Engineer: The site on this DUF7674 domain-containing protein, from an unclassified Collinsella, mixes acidic side chains with hydrophobic patches. How does a nanobody cover those patches while accommodating so much negative charge?

The target sequence is: MTEHELNAILMDAFPELKEELTLYMEEDGDGMDTGCFLTHEDVLHPFIDQAFKDEDQQILKRVGAYVERLLNLNDEYAENVAIVGIVEWIALDRPPLASLIPFGPKAQAAISEYRAEGNAQ

The starting nanobody is: QVQLQESGGGLVQPGGSLRLSCAASGSRFTIVSMGWYRQAPGKQREQVATIFGRVRRDYADSVKGRFTISRDNAKNTVYLQMNSLKPEDTAVYYCNARSYDSRGLYYDSWGQGTQVTVSS

Structure prediction before any mutation:
Amino acid sequence: MTEHELNAILMDAFPELKEELTLYMEEDGDGMDTGCFLTHEDVLHPFIDQAFKDEDQQILKRVGAYVERLLNLNDEYAENVAIVGIVEWIALDRPPLASLIPFGPKAQAAISEYRAEGNAQ
Amino acid sequence: QVQLQESGGGLVQPGGSLRLSCAASGSRFTIVSMGWYRQAPGKQREQVATIFGRVRRDYADSVKGRFTISRDNAKNTVYLQMNSLKPEDTAVYYCNARSYDSRGLYYDSWGQGTQVTVSS
Repeated sequence: MTEHELNAILMDAFPELKEELTLYMEEDGDGMDTGCFLTHEDVLHPFIDQAFKDEDQQILKRVGAYVERLLNLNDEYAENVAIVGIVEWIALDRPPLASLIPFGPKAQAAISEYRAEGNAQ
Repeated sequence: QVQLQESGGGLVQPGGSLRLSCAASGSRFTIVSMGWYRQAPGKQREQVATIFGRVRRDYADSVKGRFTISRDNAKNTVYLQMNSLKPEDTAVYYCNARSYDSRGLYYDSWGQGTQVTVSS
């Protein structure tokens, strides 16, 4: 799938980010064709961090659903963004957040791999 | 696109060790996997070890237990620790990175290779 299509899915899942994503894409990117690692890392990650700080369980529930939605697309780009761009960041850099997000089964399998690899060093 | 610089190859006796390094540089990019491939004279290039993201590692059966891949994300550098080296490990070792740039374009990038020779 294209950057445009995946960015549209991001905006659909998080309508409250639409203005910030639009500004980011115009100032630092190529509009809707902006690379999805950038939109997720620079806009979605701070939004998730704020939801954790605010104890906003509704947003955290939507994050879990969003990750599973991407993984269910059966698309390599969407999977790379979901796993490397979101799940890995949460599991390795935000461990308390990993316990609070109700991840679906595909994301849980990936998280289990990160914990096993971390223990093995 | 990403540019890869390998180092650490050389001549070593059987049973010895070497540590290969590969540094990635370039414009803003996200590396989703890095790894090492090798090619002996007259053979096809084969996977040795890869790391997906920062943690998920995959090894060729012939190197399991002897080689360890690791990644330093702060430096965008991958390492291959090669222990208990055997003459059959003699090859040119190539670093590989798979990445997406700021526009989401995919790159399958290769280094120029570093020679590893295991000989008495």

Analyst: It starts with arginines facing the acids, and with V32, F52 and Y100 against a helical surface that includes target F37, N80 and V84. All structures and binding outcomes here are predicted, not measured. Numbering is sequential along each chain, not an antibody scheme.

Engineer: What's the predicted binding outcome of G104N/L105M, in CDR3?

Analyst: A reduction, so the starting design stays. Binder G104 sits at the edge of contact with target E3, G35 and Y77, and L105 grazes E3. The variant has no reliable pose. Glycine may suit a tight turn here, but either replacement could be responsible.

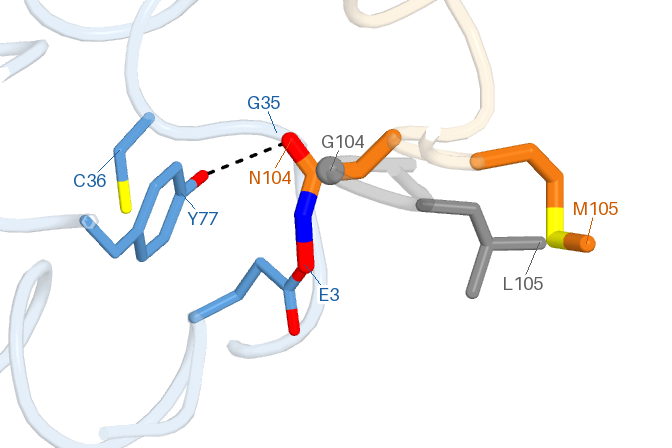
G104N/L105M near target E3, G35 and Y77, with old side chains gray, new ones orange and target residues blue. Each close-up shows one of several predicted models, with close polar atoms joined by dashes; the description keeps to bonds found in a majority of the models.

Engineer: Is predicted binding lost with R57K/S102G?

Analyst: No, it's roughly preserved, and the starting design is kept. In CDR2, K57 drops the salt bridge R57 makes with target E117, and F52 leaves target I83, suggesting neither contact is essential. In CDR3, G102 retains the hydrogen bond to target G35, which joins the two backbones and needs no side chain.

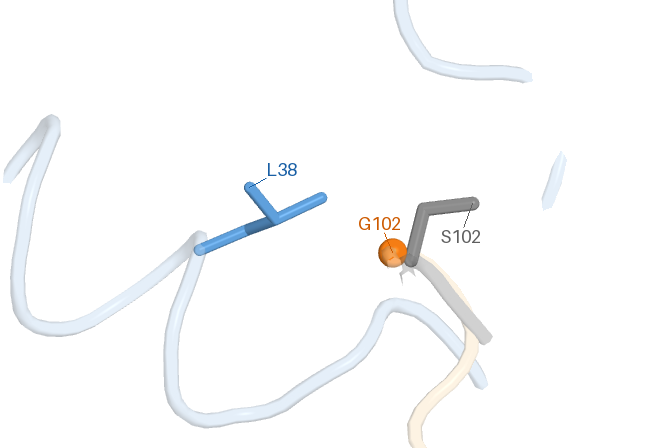
S102G beside target L38.

Engineer: Sort R57Y/S102K/Y106L into one of three bins: predicted stronger binder, weaker binder, or no change.

Analyst: Stronger binder, and it becomes the best design so far. Y57 trades the salt bridge for packing against target E117 and Q121. K102 keeps the backbone bond and adds contact with target L38, plausibly through its long hydrocarbon stem. CDR3 position 106 has no steady contact either way. Binder R28 and T30 also pick up target E41, while some packing elsewhere goes. No single replacement can take the credit.

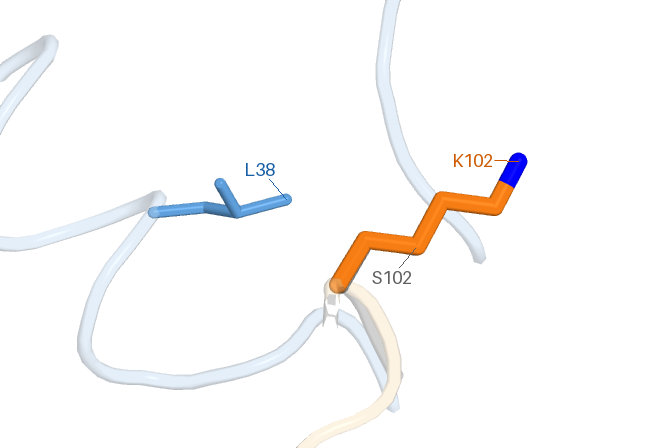
S102K beside target L38.

Engineer: Is modelled binding worse or better with Y57R/R98K/G104N?

Analyst: Much worse, so it's dropped. R57 regains target E117, and N104 hydrogen-bonds to target E3 and Y77. But in CDR3, K98 loses the salt bridge R98 makes with target E76, perhaps lacking arginine's reach. Binder Y100 also stops packing on target N80, and R28 and R56 each lose a contact. New hydrogen bonds don't guarantee a better interface.

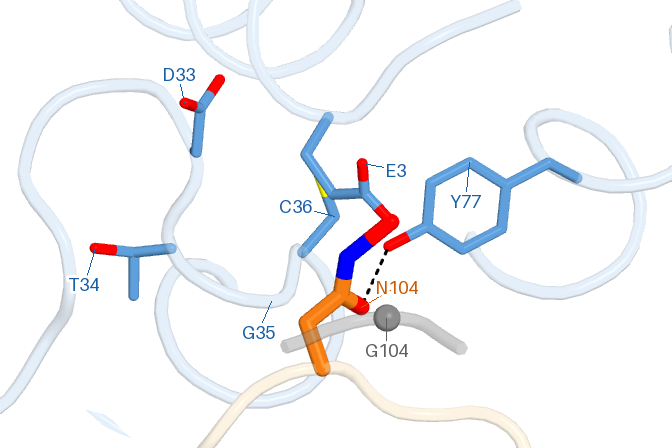
G104N among target E3, T34, G35 and Y77.

Engineer: What outcome is predicted for G53H/Y100I?

Analyst: A large reduction, with no dependable pose, so neither is kept. In CDR3, Y100 rests against target F37, Y77 and N80 and hydrogen-bonds to N80. Isoleucine has neither the ring nor the hydroxyl. CDR2's G53 lies near target V84 and E88, where histidine might crowd the interface.

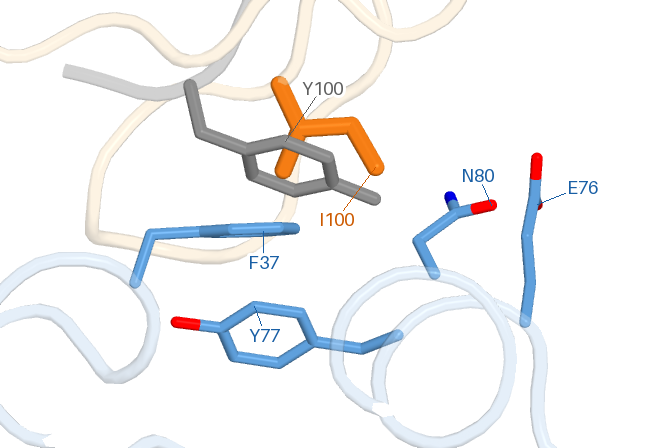
Y100I with target F37, E76, Y77 and N80.

Engineer: Does F52Y/Y59F/G104L cost predicted binding?

Analyst: Yes, it declines sharply, and the best design so far stands. In CDR2, F52 contacts target N80 and V84, and Y59 hydrogen-bonds to target Q121. The replacements add a hydroxyl by a hydrophobic patch, remove one from a polar contact, and put bulk at CDR3's glycine. Any could hurt, and no trustworthy pose emerges to separate them.

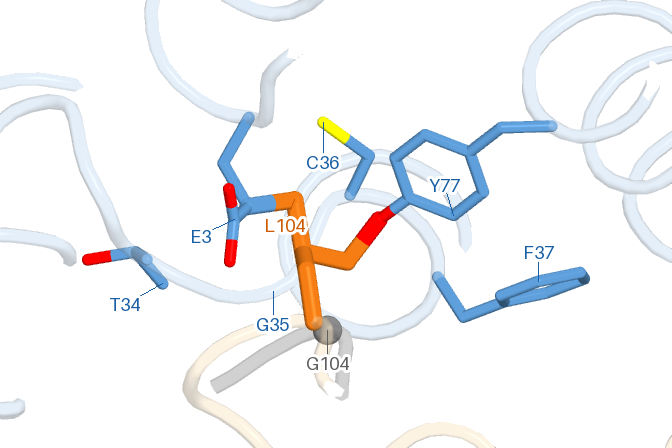
G104L near target E3, G35, F37 and Y77.

Engineer: Which bin does the prediction give R28G/T30I, in CDR1: stronger, weaker or no change?

Analyst: Much weaker, and it's set aside. Binder R28 lies against target L38 and forms salt bridges with E41 and D42. Binder T30 touches target F37 and hydrogen-bonds to E41. The variant can't be placed confidently, but glycine and isoleucine could supply none of those polar side-chain interactions.

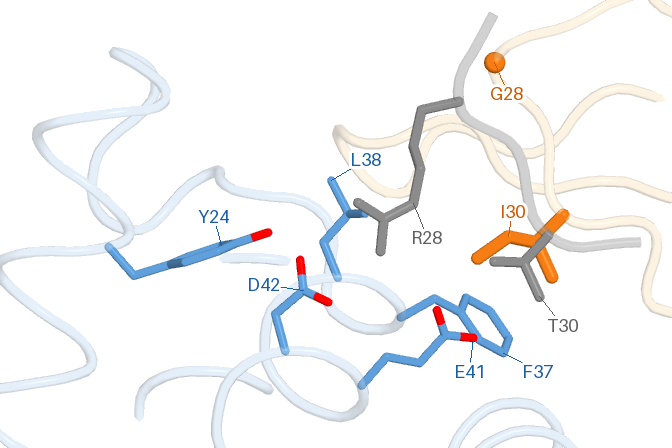
R28G/T30I facing target F37, L38, E41 and D42.

Engineer: With R28K/T30K, is binding expected to be worse or better?

Analyst: Worse, so it isn't kept. K30 stays on target F37 and forms a salt bridge with E41, but K28 holds no steady contact, and binder K102 slips off target L38. Positive charge alone seems insufficient at 28. Arginine's broad guanidinium group may be better at spanning neighboring acids.

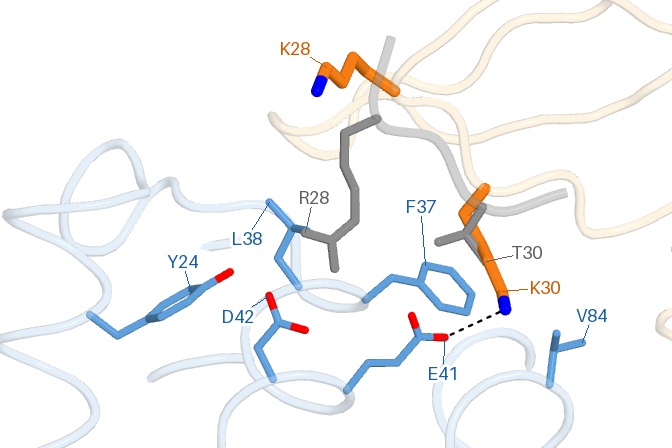
R28K/T30K facing target F37, L38, E41 and D42.

Engineer: What's the computed outcome of S33E/R56N?

Analyst: An improvement, making this the best design so far. Binder position 33, in CDR1, has no steady target contact before or after. In CDR2, N56 gives up R56's salt bridge and only brushes target E113. The contacts don't explain the gain, though they show that this bridge is dispensable in the model.

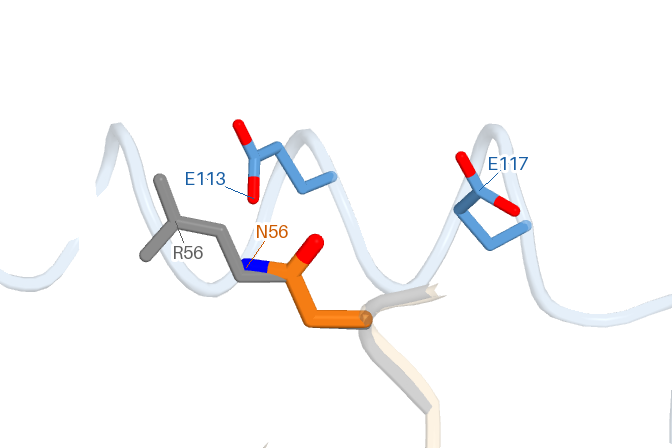
R56N near target E113 and E117.

Engineer: Is binding predicted to be lost with Y57E/K102S?

Analyst: Yes, it declines, and both are discarded. Binder E57 puts a negative charge near target E117, where tyrosine packs, so repulsion is likely. S102 keeps the backbone bond to target G35 but lacks lysine's contact with L38. Binder R28 also loses target L38, E41 and D42, so the disturbance extends into CDR1.

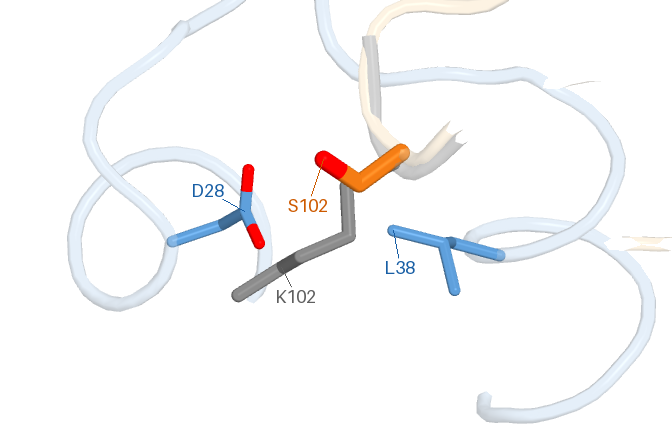
K102S near target D28 and L38.

Engineer: Stronger, weaker or no change: where do the predictions put Y57K/R98G/K102S?

Analyst: Far weaker, with no convincing pose, so the best design so far holds. The replacements remove the ring on target E117, the arginine paired with E76 and the lysine against L38. Lysine at 57 and serine at 102 have both appeared in posed designs, which casts suspicion on R98G without isolating it.

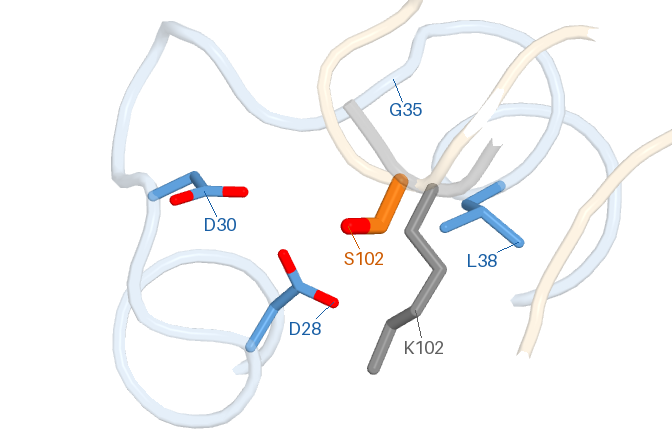
K102S with target D28, D30, G35 and L38.

Engineer: Is predicted binding worse or better with R28G/N56D?

Analyst: Far worse, and neither carries forward. G28 gives up arginine's hold on target L38, E41 and D42, and binder T30 loses its hydrogen bond to E41. Binder D56 brings negative charge close to target E113 and E117. Position 56 can evidently do without a positive charge, but an acid there probably repels.

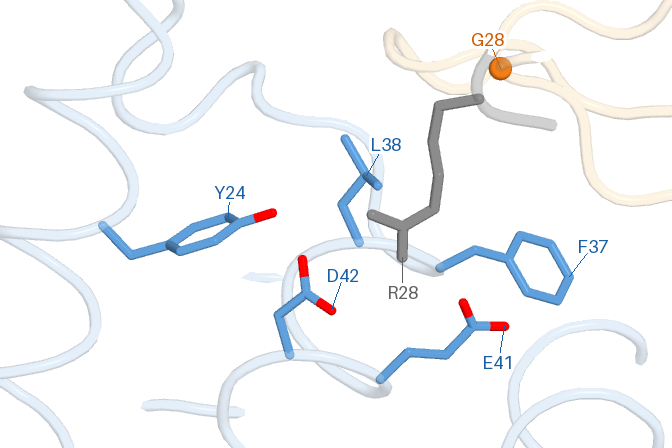
R28G opposite target L38, E41 and D42.

Engineer: What do the predictions make of I31L/Y100L/R103T?

Analyst: A large reduction, so it's dropped, and the pose is unresolved. CDR1's I31 only skims target V84, and CDR3's R103 lies loosely near target D30 and D33. Y100 has more to lose: leucine is hydrophobic but can't reproduce its aromatic packing or its hydrogen bond to target N80. That makes Y100L the likeliest cause, by inference.

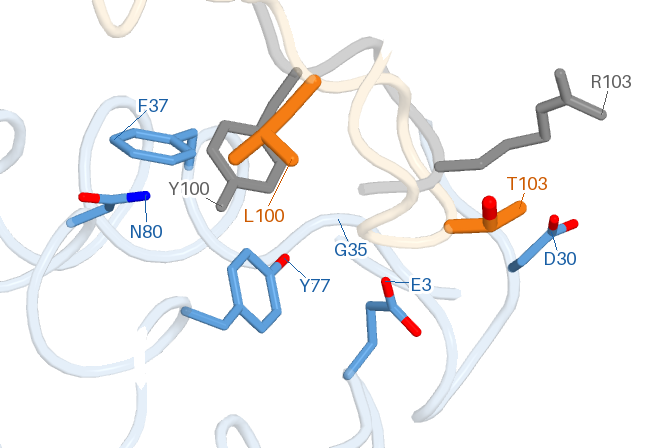
Y100L/R103T laid onto the earlier design's pose, with target D30, F37, Y77 and N80.

Engineer: Is modelled binding lost with R54T/Y100N/L105M?

Analyst: Yes, it falls steeply, no credible pose appears, and nothing is kept. In CDR2, R54 packs against target E88 and L92, bonds to E88 through its backbone and pairs with D93. Threonine is short and uncharged. Asparagine at 100 can hydrogen-bond but lacks the ring, while position 105 is peripheral. Two well-connected residues change together, so their costs can't be separated.

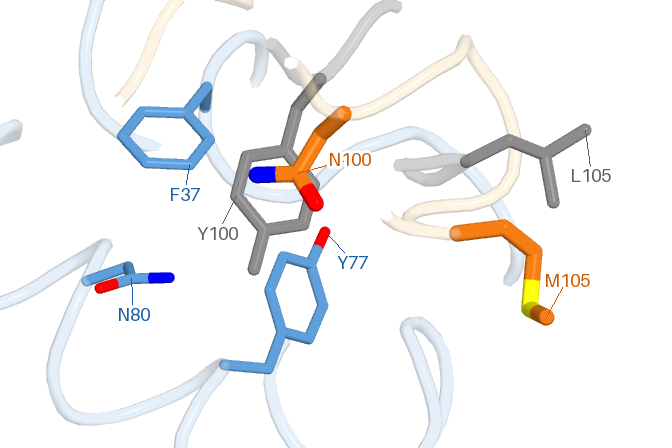
Y100N/L105M laid onto the earlier design's pose, with target F37, Y77 and N80.

Engineer: Sort T30F/L105I: predicted stronger, weaker or unchanged?

Analyst: Stronger, and it's now the best design so far. Binder F30 exchanges threonine's hydrogen bond for broader packing across target F37, L38 and E41, although binder F52 loses target N80. I105, like leucine, hardly reaches target E3. The ring covering that hydrophobic patch is the more plausible source of the gain, though it isn't tested alone.

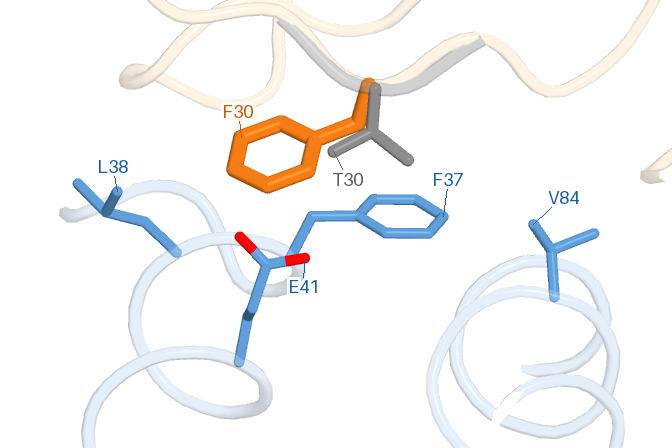
T30F with target F37, L38, E41 and V84.

Engineer: Is computed binding worse or better with F30L/V55A?

Analyst: Much worse, so F30 and V55 stay. Both replacements shrink hydrophobic side chains, one in CDR1 over target F37 and L38, the other in CDR2 against target Y114 and E117. The pose is too uncertain to read. Threonine at 30 supports a pose in earlier rounds, so the loss at 55 may matter considerably.

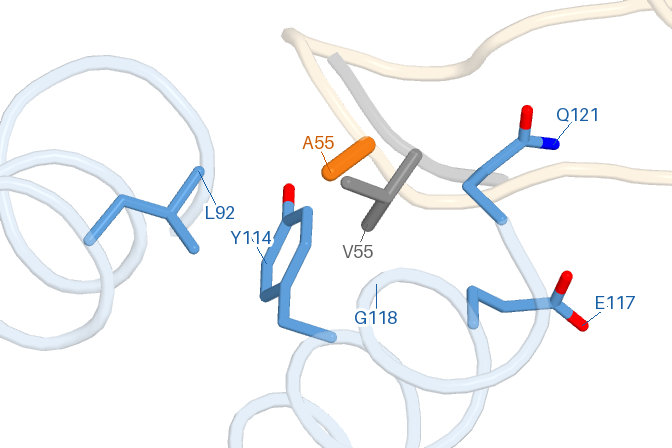
V55A near target L92, Y114 and E117.

Engineer: What's the expected binding outcome of F52L/R103H?

Analyst: A reduction, so neither is adopted. L52 only grazes target V84, which phenylalanine packs against. H103 hydrogen-bonds and packs with target D30 in place of arginine's salt bridge. Binder R28 and K102 pick up target D28 and F30 reaches V84, but R28 loses target E41, and both R28 and F30 leave L38. The rearrangement apparently doesn't repay those losses.

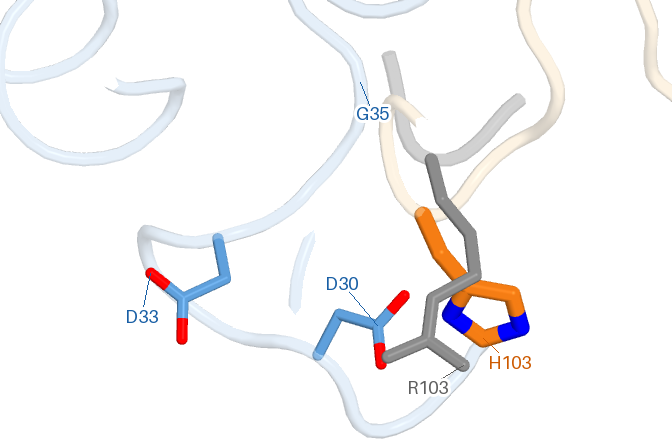
R103H near target D30, D33 and G35.

Engineer: Which design comes out best overall?

Analyst: The one carrying T30F/S33E/R56N/R57Y/S102K/L105I/Y106L. It is predicted to bind far better than the start, with moderate confidence in its interface.

Its sequence is: QVQLQESGGGLVQPGGSLRLSCAASGSRFFIVEMGWYRQAPGKQREQVATIFGRVNYDYADSVKGRFTISRDNAKNTVYLQMNSLKPEDTAVYYCNARSYDKRGILYDSWGQGTQVTVSS

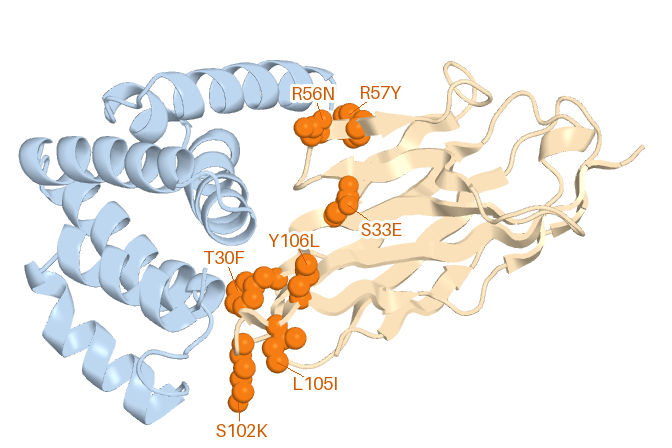
The whole final complex, with the target pale blue, the binder pale orange and side chains that differ from the start as orange spheres.

Engineer: So what does this target want from a binder?

Analyst: The predictions favor a hydrophobic, largely aromatic center: binder F30, V32, F52 and Y100 over target F37, L38, Y77, N80 and V84, with Y100 also hydrogen-bonding to N80. Alongside it, they favor V55 and Y57 on the target's Y114 and E117 patch, and K102 against L38, its backbone bonded to G35.

Around that center they favor arginines at particular acids: binder R28 at target E41 and D42, R54 at D93, R98 at E76 and, less steadily, R103 at D30. Not every acid needs a partner, since neutral residues serve at binder 56 and 57.

They disfavor acids at those two positions, lysine or glycine at 28 and 98, smaller side chains at 52, 55 and 100, and added bulk at G53 or G104. Every round changes several residues together, so each of these preferences remains an inference.